The target is a lipoyl-binding domain-containing protein from a Candidatus Acetothermia bacterium. Its binding site combines strands and loops, with hydrophobic patches set among acidic side chains.

Target sequence: MSEENDKYLHLPDLGEVDEVTIVEWLKGEGESFAVGDDLVEVETEKTTFIVDAPAAGRIERILRRAGEKACTGDRLAELTSQL

The binder is an antibody Fv, starting from: VH: EVQLQESGPSLVKPSQTLSLTCSVTGDSVSRHGWSWIRKFPGNKLEYMGYIFVSGITYYHPSLKSRISITRDTSKNQYYLQLNSVTTEDTATYYCARGLNAYWGQGTSVTVSS VL: DIVLTQSPATLSVTPGDSVSLSCRASQSIDMFLHWYQQKSHESPRLLIKYASSLVSGIPSRFSGSGSGTDFTLSINSVETEDFGMYFCQQAFDLPVTFGGGTKLEIK

Backbone model:
Amino acid sequence: MSEENDKYLHLPDLGEVDEVTIVEWLKGEGESFAVGDDLVEVETEKTTFIVDAPAAGRIERILRRAGEKACTGDRLAELTSQL
Amino acid sequence: EVQLQESGPSLVKPSQTLSLTCSVTGDSVSRHGWSWIRKFPGNKLEYMGYIFVSGITYYHPSLKSRISITRDTSKNQYYLQLNSVTTEDTATYYCARGLNAYWGQGTSVTVSS
Amino acid sequence: DIVLTQSPATLSVTPGDSVSLSCRASQSIDMFLHWYQQKSHESPRLLIKYASSLVSGIPSRFSGSGSGTDFTLSINSVETEDFGMYFCQQAFDLPVTFGGGTKLEIK
Repeated sequence: MSEENDKYLHLPDLGEVDEVTIVEWLKGEGESFAVGDDLVEVETEKTTFIVDAPAAGRIERILRRAGEKACTGDRLAELTSQL
Repeated sequence: EVQLQESGPSLVKPSQTLSLTCSVTGDSVSRHGWSWIRKFPGNKLEYMGYIFVSGITYYHPSLKSRISITRDTSKNQYYLQLNSVTTEDTATYYCARGLNAYWGQGTSVTVSS
Repeated sequence: DIVLTQSPATLSVTPGDSVSLSCRASQSIDMFLHWYQQKSHESPRLLIKYASSLVSGIPSRFSGSGSGTDFTLSINSVETEDFGMYFCQQAFDLPVTFGGGTKLEIK
């Protein structure tokens, strides 16, 4: 994982669409998460996806909130720089 | 209610490929990440691999040369393929949602001549 | 790989005893340790997340503590249904790894 991935959670390539709408964060600011944890529900015109954690971390700040849009690779949250 | 069920052969000969299916009901395979885990005789657990919601896979390093995890959203299933098995691959195999949710019952696989 | 060492390998007790099971990590994993119970012929069942957070529906006689490298699962007043295998798992870094397990058995 790059240094960018240590600092931010990005919207992964979901394979079907370029843009999603954030439905609901399943972890809040200040909350820790482990590898594989459910982080945020996003939706496309056809279906929803649960973005899972590629690494352990903690959310410092949510950058895209419920109702907002994001494209593949966009920063969704800022992560605490050190655990 | 989310349910996972493993299926596949209970007996495989050495050097063959072990192929297992996890059938998912109550949820969509495309919405989450999914795991394969195995338990050896003697109660040792090994996390074999994980397929992320993006479709990117992670495999345990000791298995990387011979493991494959794939999914088929139209059938709502995901799969384990383990090539070139030996008797040391005898284990109970589990599928699970995410790292540790909604484990299947497990399926016992024996590798023997 | 992060190695988790569980001790003791076997713990023989009488129902009503209180016990502690140890899990030690080969490097700091902060609080990213989970505990599982597995009874005979069943799938693993998650008991504790993040070292100390009790999973909904798990009896309060179970508790977890520790951070960094040393972790403990405690069972206050063991019941007959508690006998079986207990595993720790780190979810700090890939590959995700398990401890070797502790067997809790009736004396």

The prefixes H: and L: mark the binder's heavy and light chains, each numbered sequentially, and unprefixed residues belong to the target. All structures and binding effects here are computed estimates that only experiments could confirm.

At the start, the heavy chain lies along the strand from Thr48 to Asp52, while the light chain covers Ser32 to Asp37. Each design modifies the best so far, the incumbent.

Does H:Phe52Arg + H:Asn100Phe + L:Asp30Ser gain or lose affinity? H:Phe52, in CDR-H2, rests against Asp52 and Pro54. H:Asn100, in CDR-H3, has no steady target contact, and L:Asp30, in CDR-L1, grazes Arg58 and Leu83.

Predicted affinity falls sharply. The model cannot place this binder reliably, so there are no new contacts to inspect. Losing the ring against Pro54 is a plausible cause, but the substitutions cannot be separated.

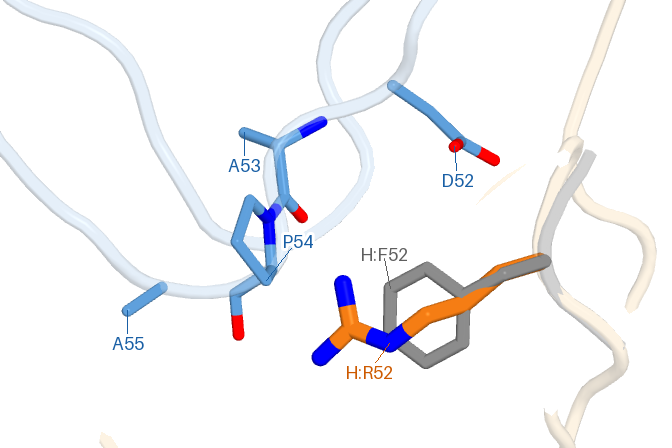
H:Phe52Arg overlaid on the earlier pose beside Asp52, Ala53, Pro54 and Ala55, with the old side chain gray, the new one orange and target residues blue. Throughout, dashed lines are the polar contacts of just the one model drawn; some don't hold up in repeat predictions, and the text doesn't count them.

Is H:Arg97Gly affinity-enhancing, affinity-reducing or neutral? This CDR-H3 arginine only brushes Asp38.

It is predicted to enhance affinity, and the design becomes the incumbent. Glycine has no steady contact itself, but H:Tyr50 now touches Gly36 and hydrogen-bonds to its backbone, while H:Leu99 meets Asp37. The backbone hydrogen bond between L:Ala91 and Val35 is lost. Removing a large, poorly engaged side chain may let the surrounding loops settle differently.

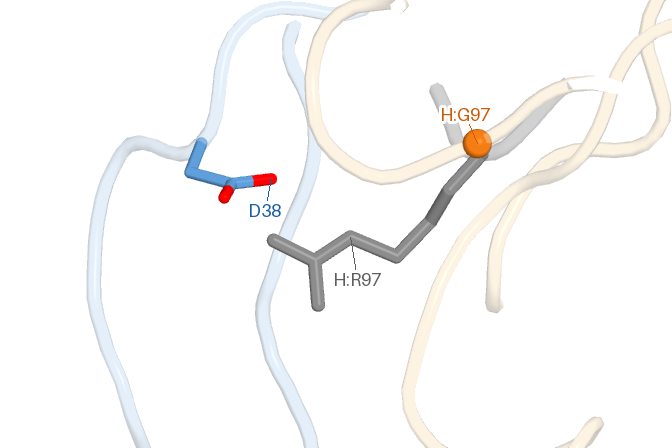
H:Arg97Gly beside the target's Asp38.

Does H:Tyr58Asn + H:Gly97Arg + L:Met31Glu impair binding? Neither H:Tyr58, in CDR-H2, nor H:Gly97 holds a steady contact, while L:Met31, in CDR-L1, leans on Ser32.

No, predicted binding improves, and this becomes the incumbent, with arginine back at H:97. That arginine now forms a salt bridge with Asp38. L:Glu31 hydrogen-bonds to Ser32 and pairs with Arg58, whereas H:Asn58 stays out of contact. H:Leu99 meets Val35 and L:Ala91 regains its backbone bond, although H:Gly33 loses its bond to Asp52 and H:Tyr50 leaves Gly36. Better charge pairing probably helps, but no substitution can take sole credit.

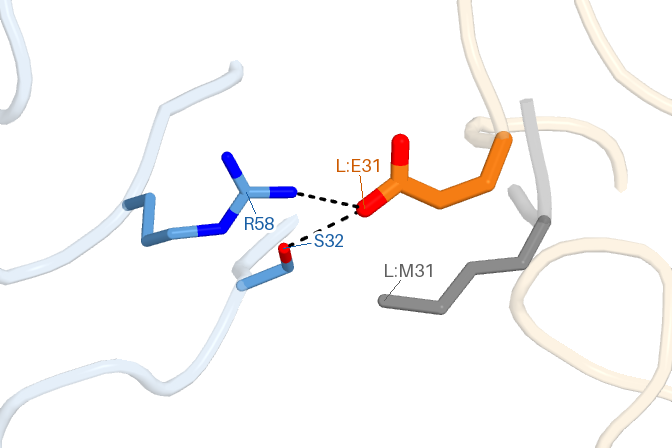
L:Met31Glu with Ser32 and Arg58.

Is there any binding penalty from H:Phe52Leu + H:Gly98Arg + L:Phe92Leu? H:Phe52 sits against Asp52 and Pro54. H:Gly98, in CDR-H3, skims Gly36, and L:Phe92, in CDR-L3, skims Val35 and Ala56.

Yes, the predicted penalty is large, and no reliable pose emerges. An arginine may be hard to fit where glycine lay so near the target, and leucine may be a poor substitute for the heavy-chain ring, but both ideas are conjecture.

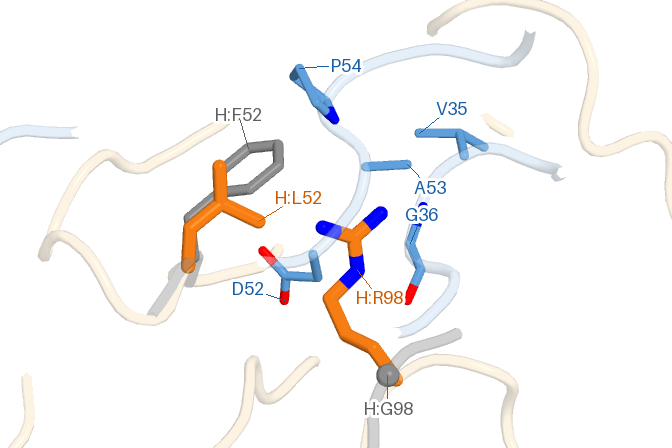
H:Phe52Leu and H:Gly98Arg with Val35, Gly36, Asp52, Ala53 and Pro54.

Should H:Val53Ile be a priority when choosing binders to make? This CDR-H2 valine nestles against Phe49, Ile50 and Asp52, with a backbone hydrogen bond to Asp52.

No, computed binding falls steeply. Isoleucine keeps the backbone bond and reaches Leu14, but gives up Ile50, and the H:Arg97 salt bridge to Asp38 disappears. Even an extra methyl group seems enough to shift how the binder sits.

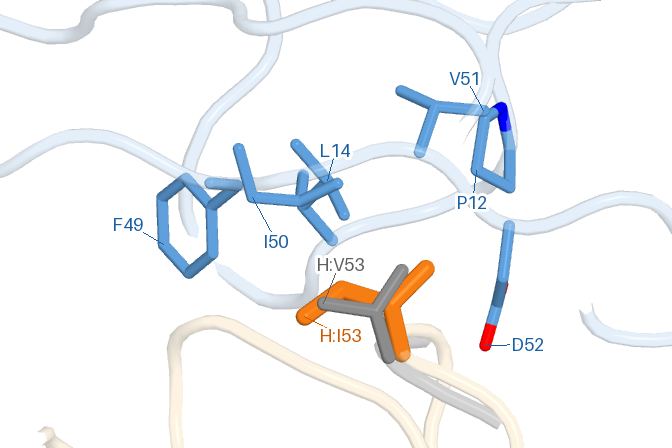
H:Val53Ile among Pro12, Leu14 and Phe49 through Asp52.

Does L:Asp30Glu improve binding, or is it a liability? In the incumbent, this aspartate makes only glancing contact with Leu83.

Neither: predicted binding is about the same, so the incumbent stays. Glutamate grazes Leu83 too. Lengthening a peripheral side chain while keeping its charge apparently matters little here.

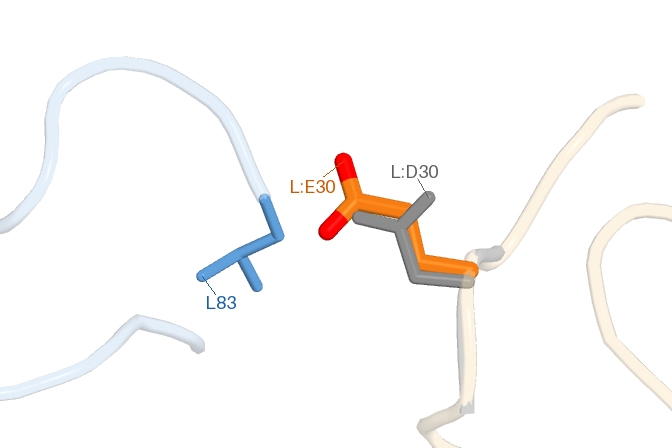
L:Asp30Glu next to Leu83.

Does H:Val53Lys lose or gain affinity? It replaces the valine that contacts Phe49, Ile50 and Asp52.

It loses a great deal of predicted affinity, and its placement becomes uncertain. Despite the acids nearby, a long, charged side chain probably suits this compact, largely hydrophobic spot poorly.

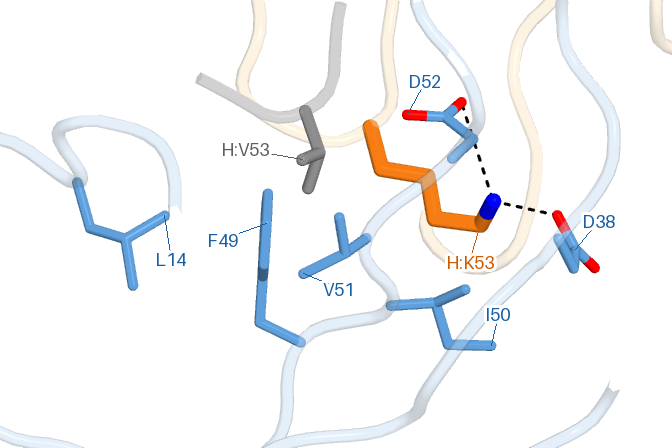
H:Val53Lys with Leu14, Asp38 and Phe49 through Asp52.

How should we classify L:Phe92Leu: enhancing, reducing or neutral? The phenylalanine lightly touches Val35 and Ala56.

It is roughly neutral for predicted affinity and is not carried forward. Leucine makes the same faint contacts, so the ring seems dispensable. This suggests that the heavy-chain substitutions drive the loss in H:Phe52Leu + H:Gly98Arg + L:Phe92Leu.

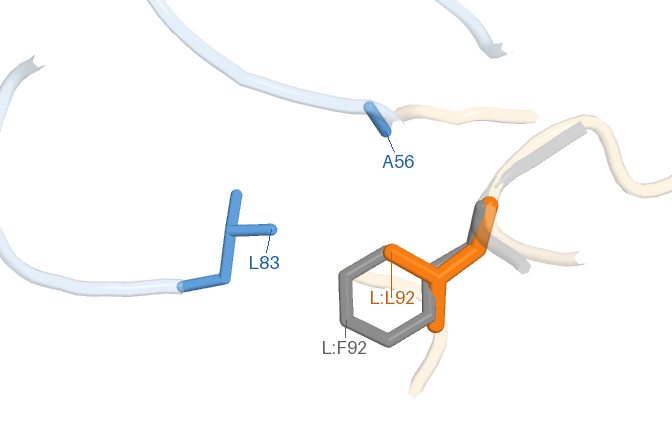
L:Phe92Leu near Ala56 and Leu83.

Does H:Val53Phe impair binding? Here an aromatic ring replaces the valine lying against Phe49, Ile50 and Asp52.

Yes, modelled binding is badly impaired. The ring keeps valine's contacts and adds Pro12, Leu14 and Val51, and H:Gly33 regains its backbone bond to Asp52. Yet the H:Arg97 salt bridge breaks, as it does with isoleucine. Extra bulk here may buy local contact at the expense of the overall fit.

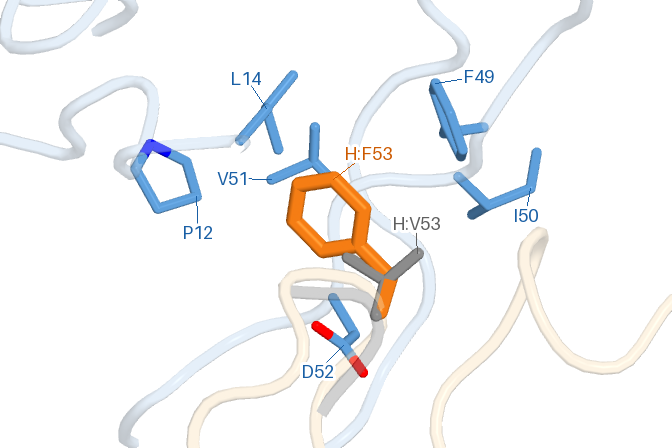
H:Val53Phe among Pro12, Leu14 and Phe49 through Asp52.

Does H:Ser30Asn + H:Phe52Leu + L:Tyr50Ile carry a binding penalty? H:Ser30, in CDR-H1, brushes Phe49, and H:Phe52 covers Asp52 and Pro54. L:Tyr50, in CDR-L2, hydrogen-bonds to Lys27 and Asp37 while resting on Phe33 and Ala34.

Yes, a heavy penalty is predicted. H:Asn30 and H:Leu52 keep their predecessors' contacts, but L:Ile50 loses the hydrogen bonds and only skims the surface. Despite some new contacts elsewhere, the H:Arg97 salt bridge goes, as does L:Leu94's contact with Val35. The missing tyrosine is a likely contributor, since isoleucine offers neither its flat ring nor its hydroxyl.

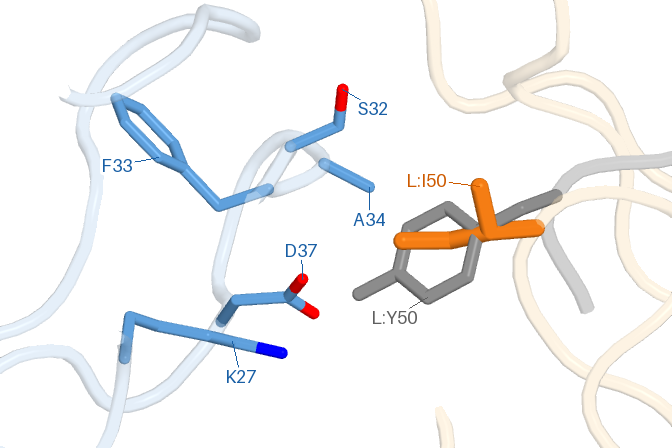
L:Tyr50Ile with Lys27, Ser32, Phe33, Ala34 and Asp37.

Is H:Phe52His worth prioritizing? It puts a smaller, polar ring where phenylalanine meets Asp52 and Pro54.

No, expected binding drops sharply. Histidine hydrogen-bonds to Asp52 and touches Pro12, but leaves Pro54. Its neighbour H:Val53 loses both its Ile50 contact and its backbone bond to Asp52. The new polar contact apparently cannot replace the packing that phenylalanine supports.

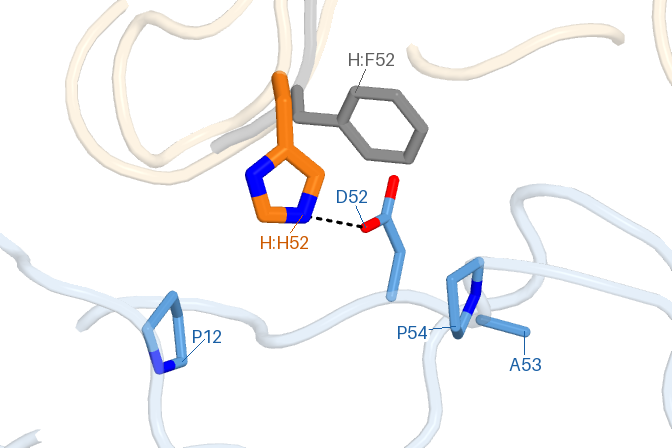
H:Phe52His with Pro12, Asp52, Ala53 and Pro54.

Is H:Tyr50Asp + L:Tyr50Ser + L:Ala91Met an improvement or a liability? H:Tyr50, in CDR-H2, lies against Asp52 and hydrogen-bonds to it. L:Tyr50 engages Lys27, Phe33, Ala34 and Asp37, and L:Ala91, in CDR-L3, shares a backbone hydrogen bond with Val35.

It is a serious liability for predicted binding. Neither tyrosine replacement holds a steady contact, and H:Val53 slips off Ile50. Methionine keeps the backbone bond and adds packing against Ala34 and Val35, but that probably cannot offset two side chains too short to reach the target.

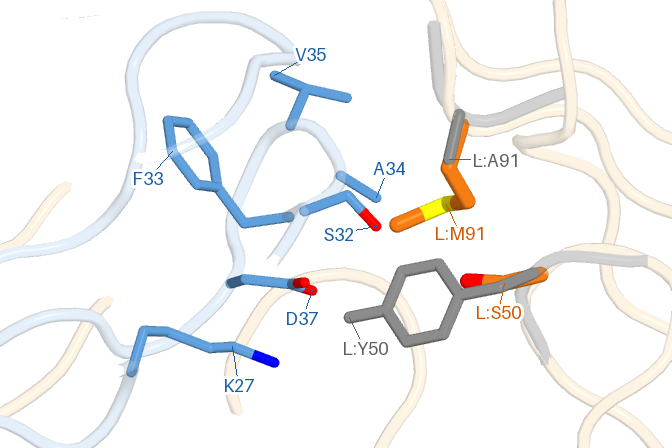
L:Ala91Met and L:Tyr50Ser with Lys27, Ser32 through Val35, and Asp37.

Does L:Glu31Pro gain or lose affinity? The glutamate hydrogen-bonds to Ser32 and forms a salt bridge with Arg58.

It loses predicted affinity. Proline makes no lasting contact, and the H:Arg97 salt bridge also disappears. The cost could come from the missing polar contacts, from proline's constraint on the loop, or from both.

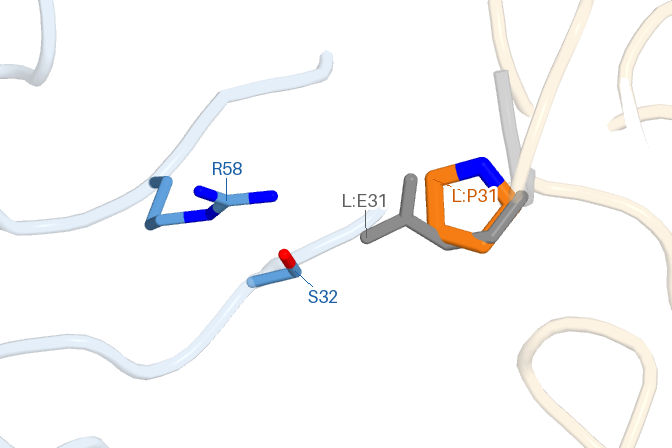
L:Glu31Pro beside Ser32 and Arg58.

Does H:Phe52Leu + H:Leu99Met + L:Leu94Phe count as enhancing, reducing or neutral? H:Phe52 contacts Asp52 and Pro54, while the leucines, in CDR-H3 and CDR-L3, both press against Val35.

It is predicted to reduce affinity. H:Leu52 keeps the ring's partners and H:Met99 spans Val35 and Gly36, but L:Phe94 has no steady contact. H:Tyr50 trades Asp52 for Val35, and the H:Arg97 salt bridge is lost. Repacking around Val35 may disturb these polar contacts, though no single substitution can be blamed.

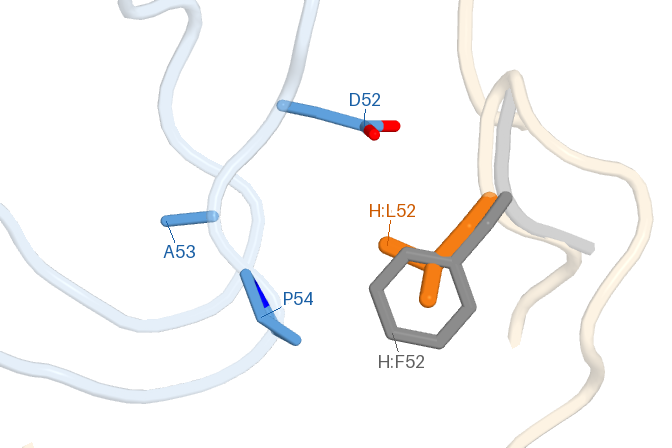
H:Phe52Leu with Asp52, Ala53 and Pro54.

Is binding impaired by H:Arg31Ile + H:Tyr50Phe + L:Tyr50Asp? H:Arg31, in CDR-H1, forms a salt bridge with Glu41, hydrogen-bonds to Thr48, and meets Ile50 through packing and a backbone bond. H:Tyr50 bonds to Asp52, and L:Tyr50 bonds to Lys27 and Asp37 while covering Phe33 and Ala34.

Yes, computed binding weakens. H:Ile31 keeps the backbone bond and touches Thr48 and Phe49, but cannot pair with Glu41. H:Phe50, lacking the hydroxyl, only grazes Gly36 and Asp52, and L:Asp50 puts a negative charge beside Asp37. L:Lys49 gains a salt bridge to Asp37, while H:Arg97 loses its own. Lost polar contacts and charge repulsion probably share the blame.

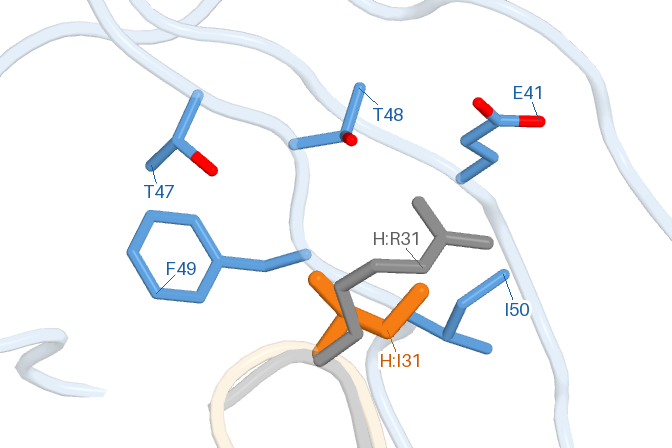
H:Arg31Ile with Glu41 and Thr47 through Ile50.

Any binding penalty from H:Gly98Ser + L:Glu31Asp + L:Phe92Leu? H:Gly98 brushes Gly36, L:Glu31 engages Ser32 and Arg58, and L:Phe92 skims Val35 and Ala56.

None to speak of is predicted, and no bonus either, so the incumbent stays. H:Ser98 hydrogen-bonds to the backbone of Gly36, the shorter L:Asp31 loses glutamate's contacts, and L:Leu92 remains peripheral. The new bond may offset the loss, or glutamate's contacts may matter less than they appear to.

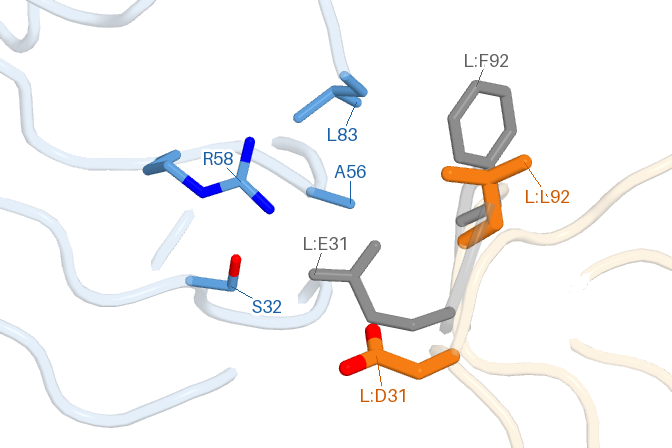
L:Phe92Leu and L:Glu31Asp with Ser32, Ala56, Arg58 and Leu83.

Should H:Phe52Arg + H:Gly98Arg + L:Asp30Ser get priority? H:Phe52 rests on Asp52 and Pro54, while H:Gly98 and L:Asp30 lightly touch Gly36 and Leu83, respectively.

No, predicted binding is far weaker. With no dependable pose, contacts cannot explain why. The result does echo the earlier designs containing either arginine, suggesting that nearby acids are not reason enough to add positive charge.

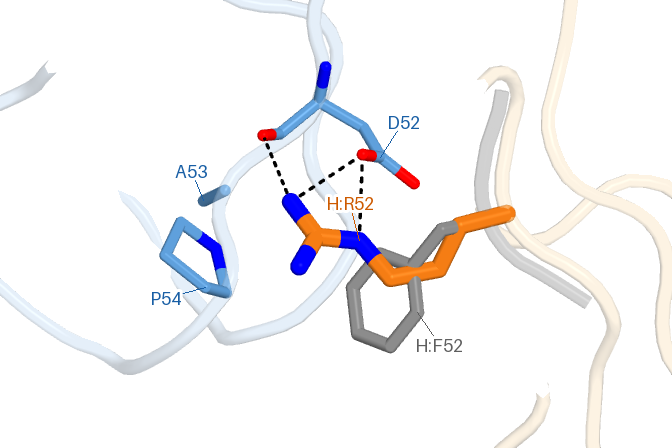
H:Phe52Arg beside Asp52, Ala53 and Pro54.

The best design overall is the one produced by H:Tyr58Asn + H:Gly97Arg + L:Met31Glu. Because it restores the original arginine, it differs from the start only by H:Tyr58Asn + L:Met31Glu. Its predicted binding is far better than the starting design's, and its interface is modelled with confidence.

Final sequence: VH: EVQLQESGPSLVKPSQTLSLTCSVTGDSVSRHGWSWIRKFPGNKLEYMGYIFVSGITNYHPSLKSRISITRDTSKNQYYLQLNSVTTEDTATYYCARGLNAYWGQGTSVTVSS VL: DIVLTQSPATLSVTPGDSVSLSCRASQSIDEFLHWYQQKSHESPRLLIKYASSLVSGIPSRFSGSGSGTDFTLSINSVETEDFGMYFCQQAFDLPVTFGGGTKLEIK

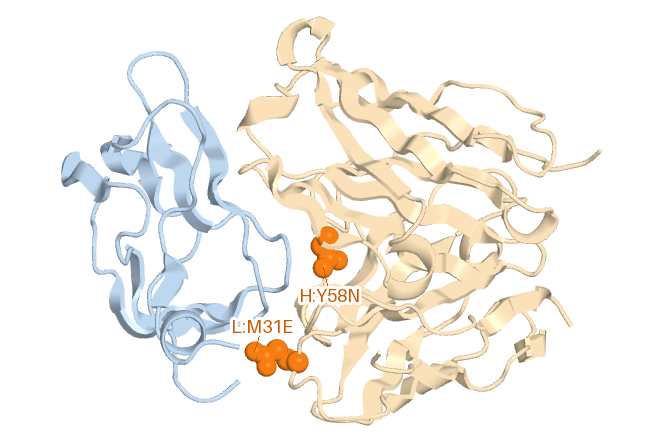
The final complex, with the target pale blue, the binder pale orange, and the side chains from H:Tyr58Asn + L:Met31Glu as orange spheres.

So what does this target want? Around the Thr48 to Asp52 strand, the predictions favor a nonpolar ring at H:52 against Pro54 and a compact valine at H:53, both supported by single substitutions. They also favor H:Arg31 facing Glu41, H:Tyr50 bonding to Asp52, and L:Tyr50 spanning Lys27 and Asp37, although that evidence comes from combined changes. H:Leu99, L:Leu94 and the backbone of L:Ala91 hold Val35, while the untested H:His32 and L:Phe32 add packing.

Charges appear most useful where they reach a partner, as H:Arg97 does with Asp38 and L:Glu31 with Arg58. The Asp38 salt bridge vanishes in many designs with weaker predicted binding, though neither pairing is shown to be essential. L:30 and L:92 tolerate conservative changes. The predictions argue against enlarging H:53, putting polar residues at H:52, arginine at H:98 or proline at L:31, and trading away either interface tyrosine. They favor preserving the fit of both chains over adding contacts at any one spot.